User: An arginine interrupts a run of hydrophobic residues along one strand of this target, the bacterial DNA replication and repair protein RuvA. How does my antibody Fv meet it?

Target: MLNIRAPHVWIVRVQGESMRDAGIYDGGVLIVDRSITARTGQIVLAYVDNQPLVKRLAKAPDDRWLLESAHPDYKTITPDQYGSIDVFGVVTWDLTKHVR

Starting Fv: VH: QVQLVQSGGEVKKPGASVKVSCKASGYTFTEDFISWVRQAPGQGLEWMGWIFPEFGLTNYEQKFQGRVTMTTDTSTGTAYMELRSLTSDDTAVYYCARKLLFTVDGPPNGGMGVWGQGTTVTVSS VL: DIQLTQSPDSLAVSLGERATINCKSSQSLSYGPGNINELAWYQQKPGQPPKLLIYWASRRASGVPDRFSGSGSGTDFTLTISSLQAEDVAVYYCQQDYSGTYTFGGGTKVDIK

Computed backbone of the complex, before any changes:
Amino acid sequence: MLNIRAPHVWIVRVQGESMRDAGIYDGGVLIVDRSITARTGQIVLAYVDNQPLVKRLAKAPDDRWLLESAHPDYKTITPDQYGSIDVFGVVTWDLTKHVR
Amino acid sequence: QVQLVQSGGEVKKPGASVKVSCKASGYTFTEDFISWVRQAPGQGLEWMGWIFPEFGLTNYEQKFQGRVTMTTDTSTGTAYMELRSLTSDDTAVYYCARKLLFTVDGPPNGGMGVWGQGTTVTVSS
Amino acid sequence: DIQLTQSPDSLAVSLGERATINCKSSQSLSYGPGNINELAWYQQKPGQPPKLLIYWASRRASGVPDRFSGSGSGTDFTLTISSLQAEDVAVYYCQQDYSGTYTFGGGTKVDIK
């Protein structure tokens, strides 16, 4: 069940197509939970070099985060391509309205 | 021009309910939060809750939980706040206000930039 | 719940002088590496709804004169009116939207000395 009353739960909107094949579309609404410890395979809102983005987490062999897109035109961001990463929270729900 | 226009003032007896309307115009009603804030005479601002019309999501301040219901009619672009079991402590001006939803990769935004004119509710025996 | 404490409760300032209003949060309002602070300031004149002045602690809303400025981060925030005008007589509120619930400070009444 969707629970938006907790202080660690955030509602955000996304723009762009990089997570399209994971079902997150341009203009979609995400429910982000800051109380969840992020793990491999989860979709997160993260600040990478001070820029917010939504990506799937994976691990490099050296235990640093890889940031995977879900779209053929977007490449995985590897640890040698960023200076800092701060995982803001784990995406628990995405909401897409198909009737306008 | 973005506007929020509220229903007229009301006088109620203790134990009654009041339902205040807030009609939005000049933007896509479903894309942002509507927040309800009240102000008792001579007092500060008190947040009551918000509704996100796109998905009917609500969040109520704890002291109003169980007494307040926030709804929308998306076909008319109107938000409603109903407060039940009124007491004299509920005498206040009630405001609706628009809060923009944060957009990842979007322009900076914050605060409640558009407010209704206020609706005076007087609860007296 | 996040508590906001404003000080002072009221102040009187001569025309053209600086007015300074403080807001203290019971917990940090800062998130992300961009140093975003979810604090807003509002002006309210008698018989009117509040008007947004500042969001994200320091960004002026559209149409707000540049004599209004916000500063601070974390738990300590300040609204400054650099040269008080007669039309600035009002009550000023800080407000947080860092959590899923919103909280207002108690207000600060600004008058002309």
């Amino acid at each position: 069940m969707l629970n938006i009353r907790a202080p660690h739960v955030w509602i955000v909107r996304v723009q762009g197509e990089s997570m399209r094949d994971a079902g997150i579309y341009d203009g979609g609404v995400l429910i982000v939970d800051r109380s969840i410890t992020a793990r491999t395979g989860q979709i997160v809102l993260a600040y990478v070099d001070n820029q917010p983005l939504v990506k799937r987490l994976a691990k490099a062999p050296d235990d640093r985060w890889l940031l995977e897109s879900a779209h053929p035109d977007y490449k995985t961001i590897t640890p040698d391509q960023y200076g800092s990463i701060d995982v803001f929270g784990v995406v628990t729900w995405d909401l897409t309205k198909h009737v306008r | 021009q973005v506007q929020l226009v509220q229903s007229g003032g009301e006088v109620k007896k203790p134990g009654a309910s009041v339902k205040v309307s807030c009609k939005a115009s000049g933007y896509t009603f479903t894309e942002d939060f509507i927040s309800w804030v009240r102000q008792a005479p001579g007092q500060g601002l008190e947040w009551m809750g918000w509704i996100f019309p796109e998905f009917g999501l609500t969040n109520y301040e704890q002291k109003f939980q169980g007494r307040v219901t926030m709804t929308t009619d998306t076909s008319t672009g109107t938000a409603y706040m109903e407060l039940r079991s009124l007491t004299s402590d509920d005498t206040a001006v009630y405001y609706c206000a628009r809060k923009l939803l944060f957009t990842v990769d979007g322009p900076p935004n914050g605060g409640m930039g558009v407010w209704g004119q206020g609706t005076t509710v007087t609860v007296s025996s | 719940d996040i508590q906001l404490t404003q000080s002072p409760d009221s102040l009187a300032v001569s025309l053209g002088e600086r007015a300074t209003i403080n807001c203290k949060s019971s917990q940090s309002l800062s998130y992300g590496p961009g140093n975003i602070n979810e604090l807003a300031w509002y002006q309210q004149k008698p018989g009117q709804p509040p008007k947004l002045l500042i969001y994200w602690a320091s960004r002026r809303a559209s149409g707000v004169p540049d004599r209004f400025s916000g500063s601070g981060s974390g738990t300590d925030f300040t609204l400054t009116i650099s040269s008080l005008q007669a039309e600035d007589v009002a009550v000023y509120y800080c407000q947080q939207d860092y959590s899923g619930t919103y909280t207002f400070g108690g207000g600060t009444k600004v008058d002309i000395k």

Expert: That is Arg13. It forms a salt bridge with HC Glu54 and backbone hydrogen bonds with HC Phe102 and HC Val104, while the light chain covers Trp10, Tyr47 and Phe88. HC and LC mark the antibody's heavy and light chains, each numbered sequentially; unmarked residues belong to the target. All structures and binding outcomes here are predictions, with no measured affinities behind them.

User: Taking this Fv as the reference, what does HC D105E do?

Expert: It is predicted to boost binding and becomes the reference. The aspartate only grazes Gln15 and Pro52, whereas the glutamate makes a backbone hydrogen bond with Gln15 and rests against Leu53. The charge is unchanged, so the extra reach probably matters.

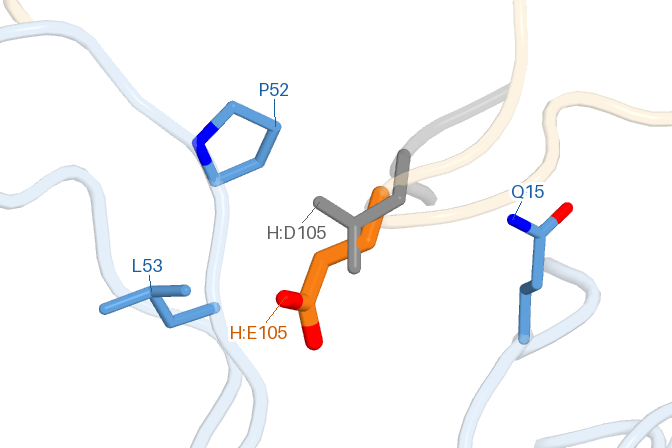
HC D105E near Gln15, Pro52 and Leu53, with the old side chain gray, the new one orange and target residues blue. The close-ups each come from a single predicted structure, whose polar contacts are dashed; some don't hold up in repeat predictions, and the text doesn't count them.

User: And HC F55Y?

Expert: Predicted binding stays about level, so the phenylalanine remains. Both rings lie against Val29, Leu95 and Lys97. Tyrosine adds hydrogen bonds to the backbone of Leu95 and Lys97 but loses Thr96. Those bonds may merely repay the cost of taking a hydroxyl out of water.

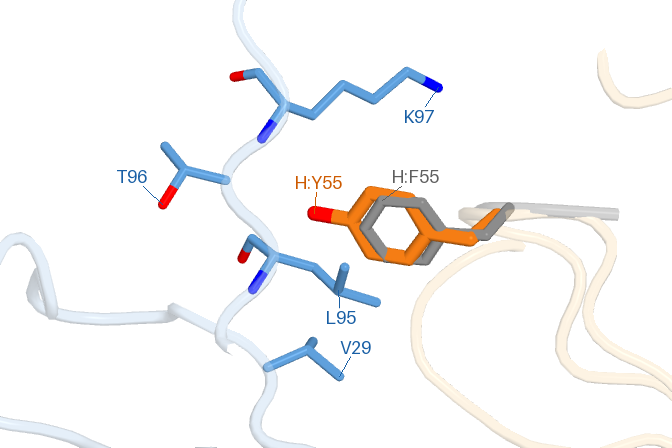
HC F55Y beside Val29, Leu95, Thr96 and Lys97.

User: What about HC E31Q/F102P/E105D with LC Y31D?

Expert: This mutant is less likely to bind, by the model, and is dropped. HC Gln31 and HC Pro102 preserve the backbone bonds with Arg13, but the proline loses Val12, and HC Asp105 gives up the Gln15 bond. LC Asp31 keeps Trp10 while losing Tyr47 and Phe88, an aromatic patch that plausibly suits a carboxylate poorly. No one mutation can be blamed.

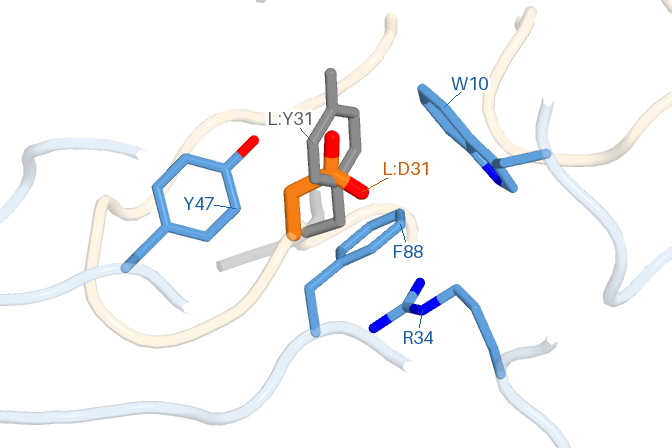
LC Y31D with Trp10, Arg34, Tyr47 and Phe88.

User: How does LC Y31V/G100L fare?

Expert: The modelled interface improves, making this the reference. In CDR-L1, valine reaches Trp10, Tyr47 and Phe88 just as tyrosine does, so a ring seems unnecessary. In CDR-L3, leucine meets Val9 and Ile11 where glycine has no lasting contact, and LC Tyr98 gains a backbone bond with Trp10. Covering more nonpolar surface is a likely reason, though neither mutation is tested alone.

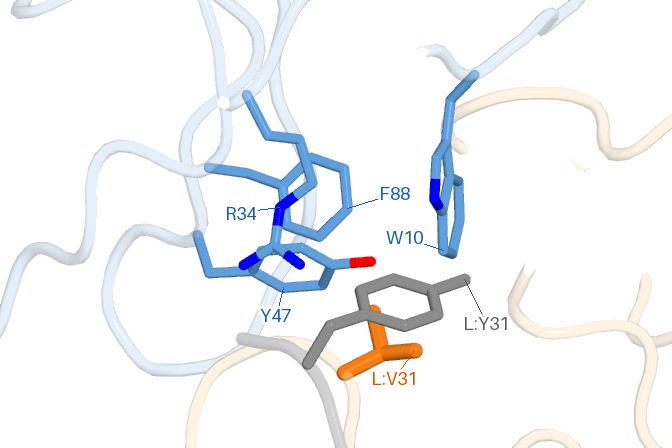
LC Y31V with Trp10, Arg34, Tyr47 and Phe88.

User: What happens with LC P33R?

Expert: The model sees little difference in binding, and the reference stands. Proline lies against Tyr47 and Asn50; arginine instead touches Ser84 and hydrogen-bonds to the Ile85 backbone, while LC Asn35 picks up Asn50. It looks like an even trade.

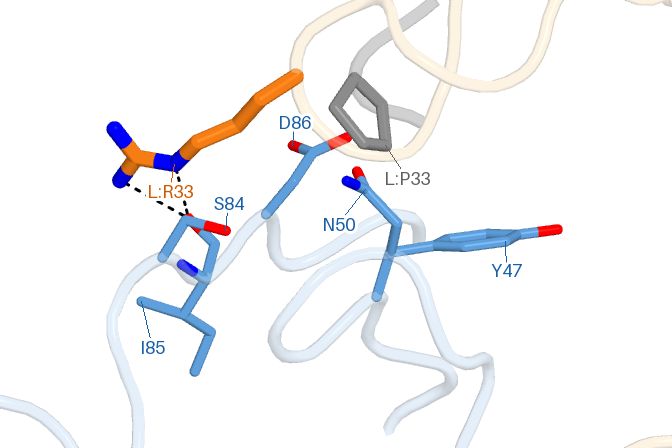
LC P33R among Tyr47, Asn50, Ser84, Ile85 and Asp86.

User: And HC T58I/T103I with LC G32N/P33R?

Expert: Together they are predicted to boost binding, and all carry forward. LC Asn32 replaces a glycine that hardly engages, lying against Tyr47 and hydrogen-bonding with Asn50 and Asp86. LC Arg33 bonds with Ile85 and Asp86, and LC Asn35 with Asn50. The heavy-chain contacts are much as before: position 58 brushes Ile4, and 103 lies along Arg13 and Gln15. The polar network around CDR-L1 may explain the gain, but the arginine alone does not deliver it.

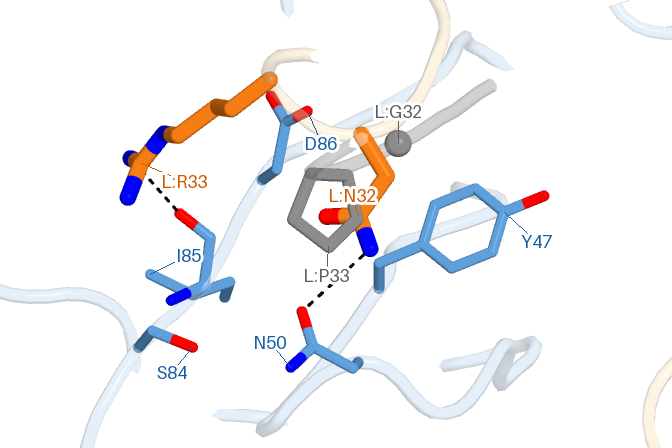
LC G32N/P33R among Tyr47, Asn50, Ser84, Ile85 and Asp86.

User: How about HC W50R/I103V with LC R33G/L100F?

Expert: The modelled interface deteriorates, so the reference holds. HC Trp50 covers Ile4 and Ile11, whereas arginine scarcely reaches Ile11. LC Phe100 shifts from the leucine's place on Val9, Trp10 and Ile11 toward Arg5, Ala6 and Pro7. LC Gly33 forfeits the arginine's hydrogen bonds, while HC Val103 keeps the same partners. Uncovering Ile11 may be part of the cost.

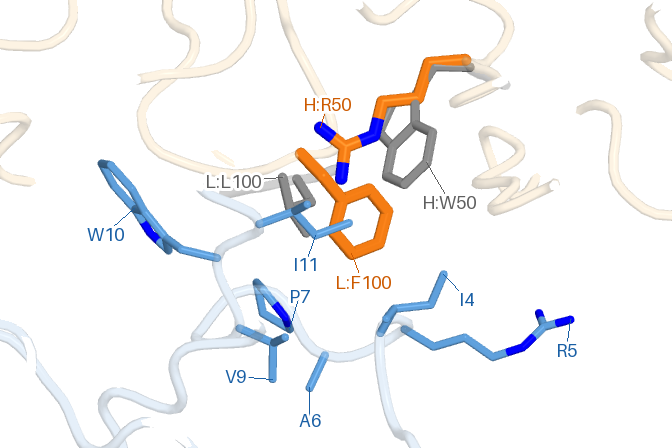
HC W50R and LC L100F near Ile4, Pro7, Val9, Trp10 and Ile11.

User: What comes of HC I58L/L101F with LC N32R/D97I?

Expert: This mutant is far less likely to bind, by the model, and is discarded. In the reference, HC Leu101 sits against Ile11, Val12 and Arg13, and LC Asn32 bonds with Asn50 and Asp86; the other mutated positions are peripheral. Bulkier residues might disrupt either spot, but the mutant has no reliably predicted placement, so contacts cannot settle the cause.

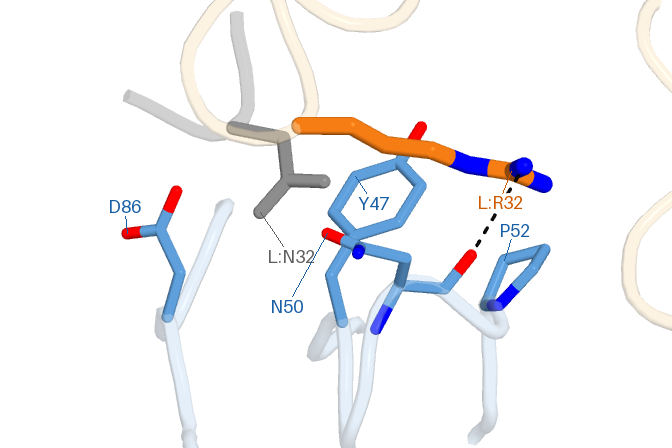
LC N32R with Tyr47, Asn50, Pro52 and Asp86.

User: What does HC V104L do?

Expert: It is predicted to diminish binding, so valine stays. Valine nestles among Val12, Val14, Leu45, Pro52, Leu53 and Val54. Leucine keeps the backbone bond with Arg13 but loses Val12, Leu45 and Leu53, and neighbouring HC Glu105 lets go of Gln15 and Leu53. The pocket appears to fit the shorter, beta-branched side chain better.

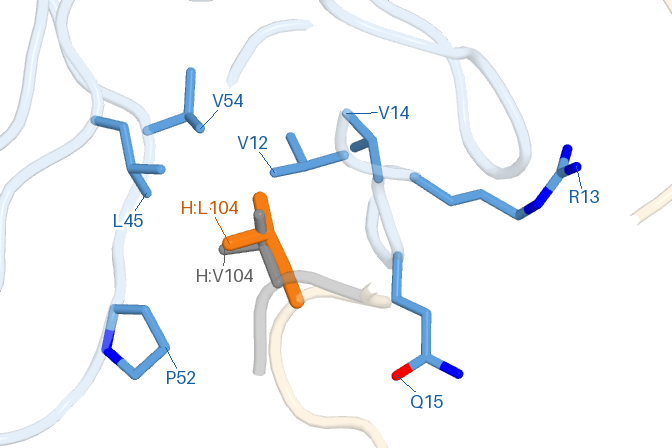
HC V104L among Val12, Arg13, Val14, Leu45, Pro52 and Val54.

User: And HC E105T with LC Y98H?

Expert: By the model, binding becomes less likely, and neither is kept. Threonine, like aspartate earlier, lacks the glutamate's hold on Gln15 and Leu53, consistent with a need for length. Histidine still hydrogen-bonds to Arg34 but loses the tyrosine's close fit against it and its backbone bond with Trp10. Either mutation could be responsible.

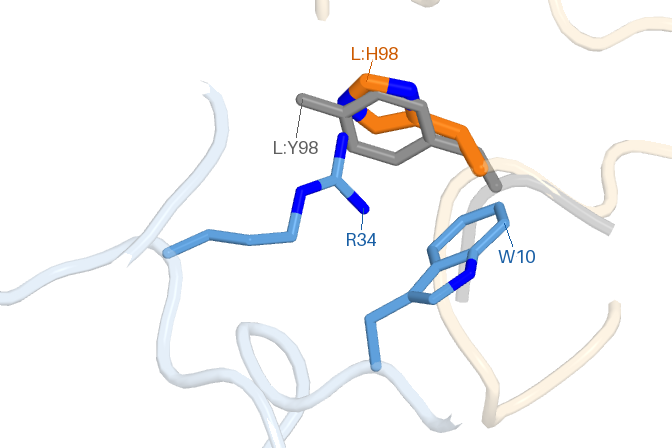
LC Y98H beside Trp10 and Arg34.

User: What about HC L101R?

Expert: The modelled interface deteriorates sharply, and leucine is retained. Its contacts with Ile11, Val12 and Arg13 give way to a positive charge close to Arg13. HC Ile103 and HC Glu105 also lose Gln15, although HC Val104 gains a backbone bond there. Repulsion plus lost hydrophobic contact is the likely explanation.

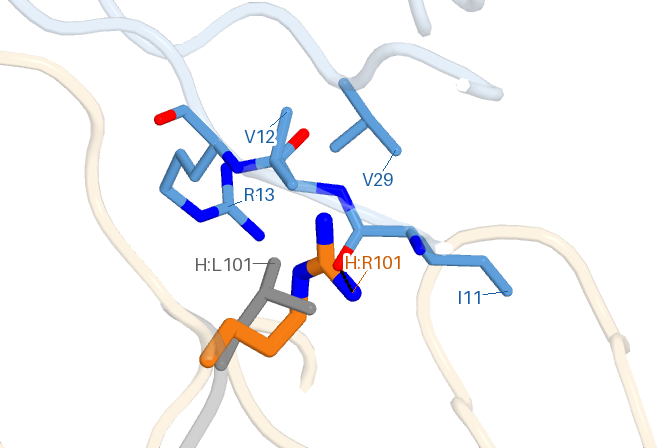
HC L101R near Ile11, Val12, Arg13 and Val29.

User: How does HC F33I with LC L100D turn out?

Expert: The pair is predicted to diminish binding and is set aside. HC Phe33 touches Ile11, but isoleucine makes no lasting contact. LC Asp100 only skims the stretch from Ile4 to Val9, abandoning the leucine's nonpolar footing. Both withdraw from Ile11, again suggesting that it favors hydrophobic cover.

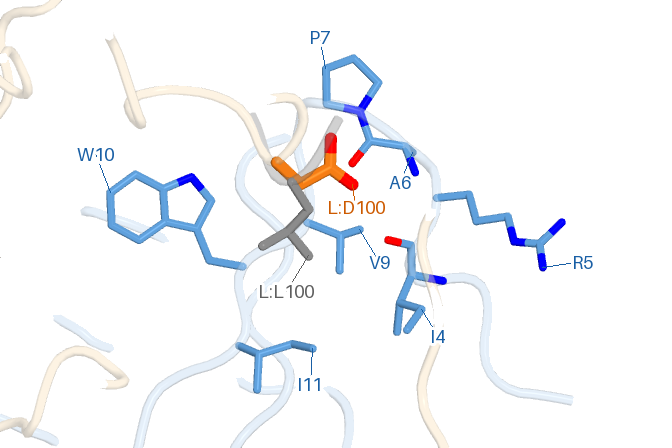
LC L100D near Ile4, Pro7, Val9, Trp10 and Ile11.

User: And HC F52L with LC S30D/I36R?

Expert: This mutant is more likely to bind, by the model, and becomes the reference. LC Ile36 simply touches Tyr47; arginine hydrogen-bonds to it and lies against Trp10, possibly a cation–aromatic interaction. LC Arg33 now forms a salt bridge with Asp86, though LC Asn32 loses its bond there. HC Leu52 gives up Val29, and LC position 30 has no steady partner either way. The arginine contacts offer a plausible, unisolated explanation.

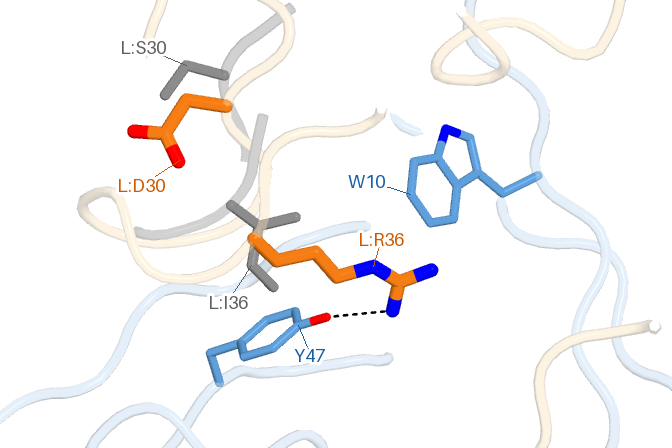
LC S30D/I36R with Trp10 and Tyr47.

User: What does HC I58M do?

Expert: Predicted binding is essentially unchanged, and isoleucine stays. Either side chain only brushes Ile4, so this position probably contributes little.

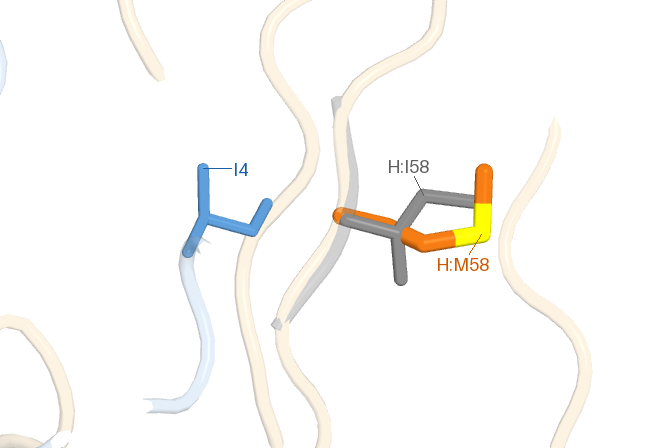
HC I58M near Ile4.

User: What about HC I103L with LC V31I/R33G/R36M?

Expert: These are predicted to diminish binding greatly, and none is kept. LC Gly33 loses the Asp86 salt bridge, and LC Met36 loses Trp10 and the Tyr47 hydrogen bond. LC Ile31 keeps the valine's partners, but HC Leu103 and HC Glu105 both release Gln15. Removing the arginines may matter most, though the heavy-chain losses cloud that inference.

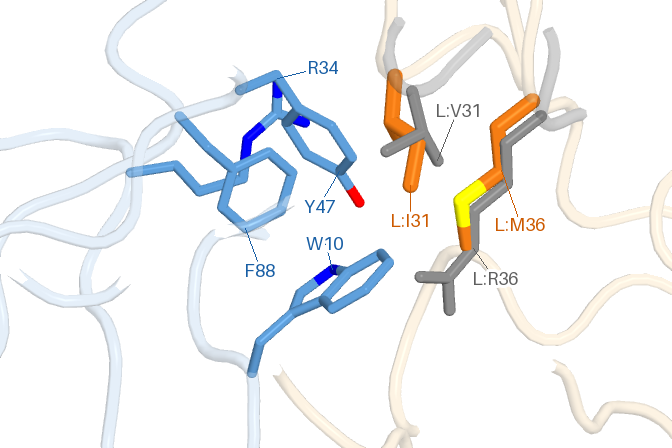
LC V31I/R36M with Trp10, Arg34, Tyr47 and Phe88.

User: Which design comes out best, and what does this target want?

Expert: The best carries HC F52L/T58I/T103I/D105E and LC S30D/Y31V/G32N/P33R/I36R/G100L. By the model, it is far more likely to bind than the starting Fv, and its interface is confidently predicted.

Final Fv: VH: QVQLVQSGGEVKKPGASVKVSCKASGYTFTEDFISWVRQAPGQGLEWMGWILPEFGLINYEQKFQGRVTMTTDTSTGTAYMELRSLTSDDTAVYYCARKLLFIVEGPPNGGMGVWGQGTTVTVSS VL: DIQLTQSPDSLAVSLGERATINCKSSQSLDVNRGNRNELAWYQQKPGQPPKLLIYWASRRASGVPDRFSGSGSGTDFTLTISSLQAEDVAVYYCQQDYSLTYTFGGGTKVDIK

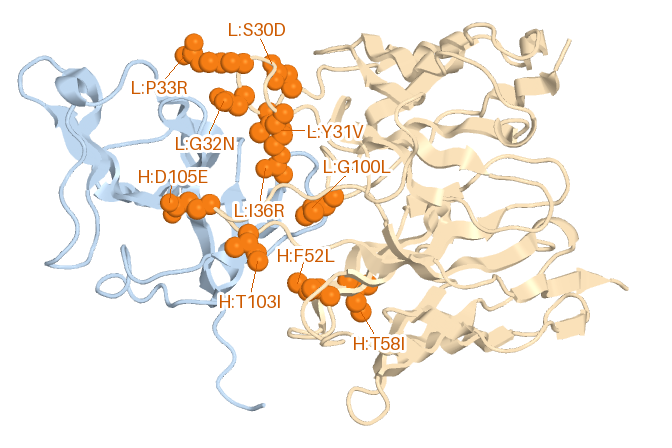
The final complex, with the target pale blue, the binder pale orange and side chains that differ from the start as orange spheres.

The predictions favor a CDR-H3 that pairs with the Arg13 backbone, with leucine at HC 101, compact valine at HC 104 and glutamate at HC 105 reaching Gln15 and Leu53. HC Glu54 supplies the countercharge to Arg13, and either phenylalanine or tyrosine serves at HC 55.

Mostly from combined mutations, they also favor hydrophobic cover for Ile4, Val9 and Ile11 from HC Phe33, HC Trp50 and LC Leu100, and tyrosine at LC 98 beside Arg34. CDR-L1 does best with nonpolar LC Val31 on the aromatic patch, LC Asn32 bonding to Asn50, LC Arg33 facing Asp86 and LC Arg36 against Trp10 and Tyr47.

They argue against positive charge at HC 101, a longer side chain at HC 104 or a shorter one at HC 105, and, less certainly, against charged residues at HC 50, LC 31 or LC 100, or removing the CDR-L1 arginines.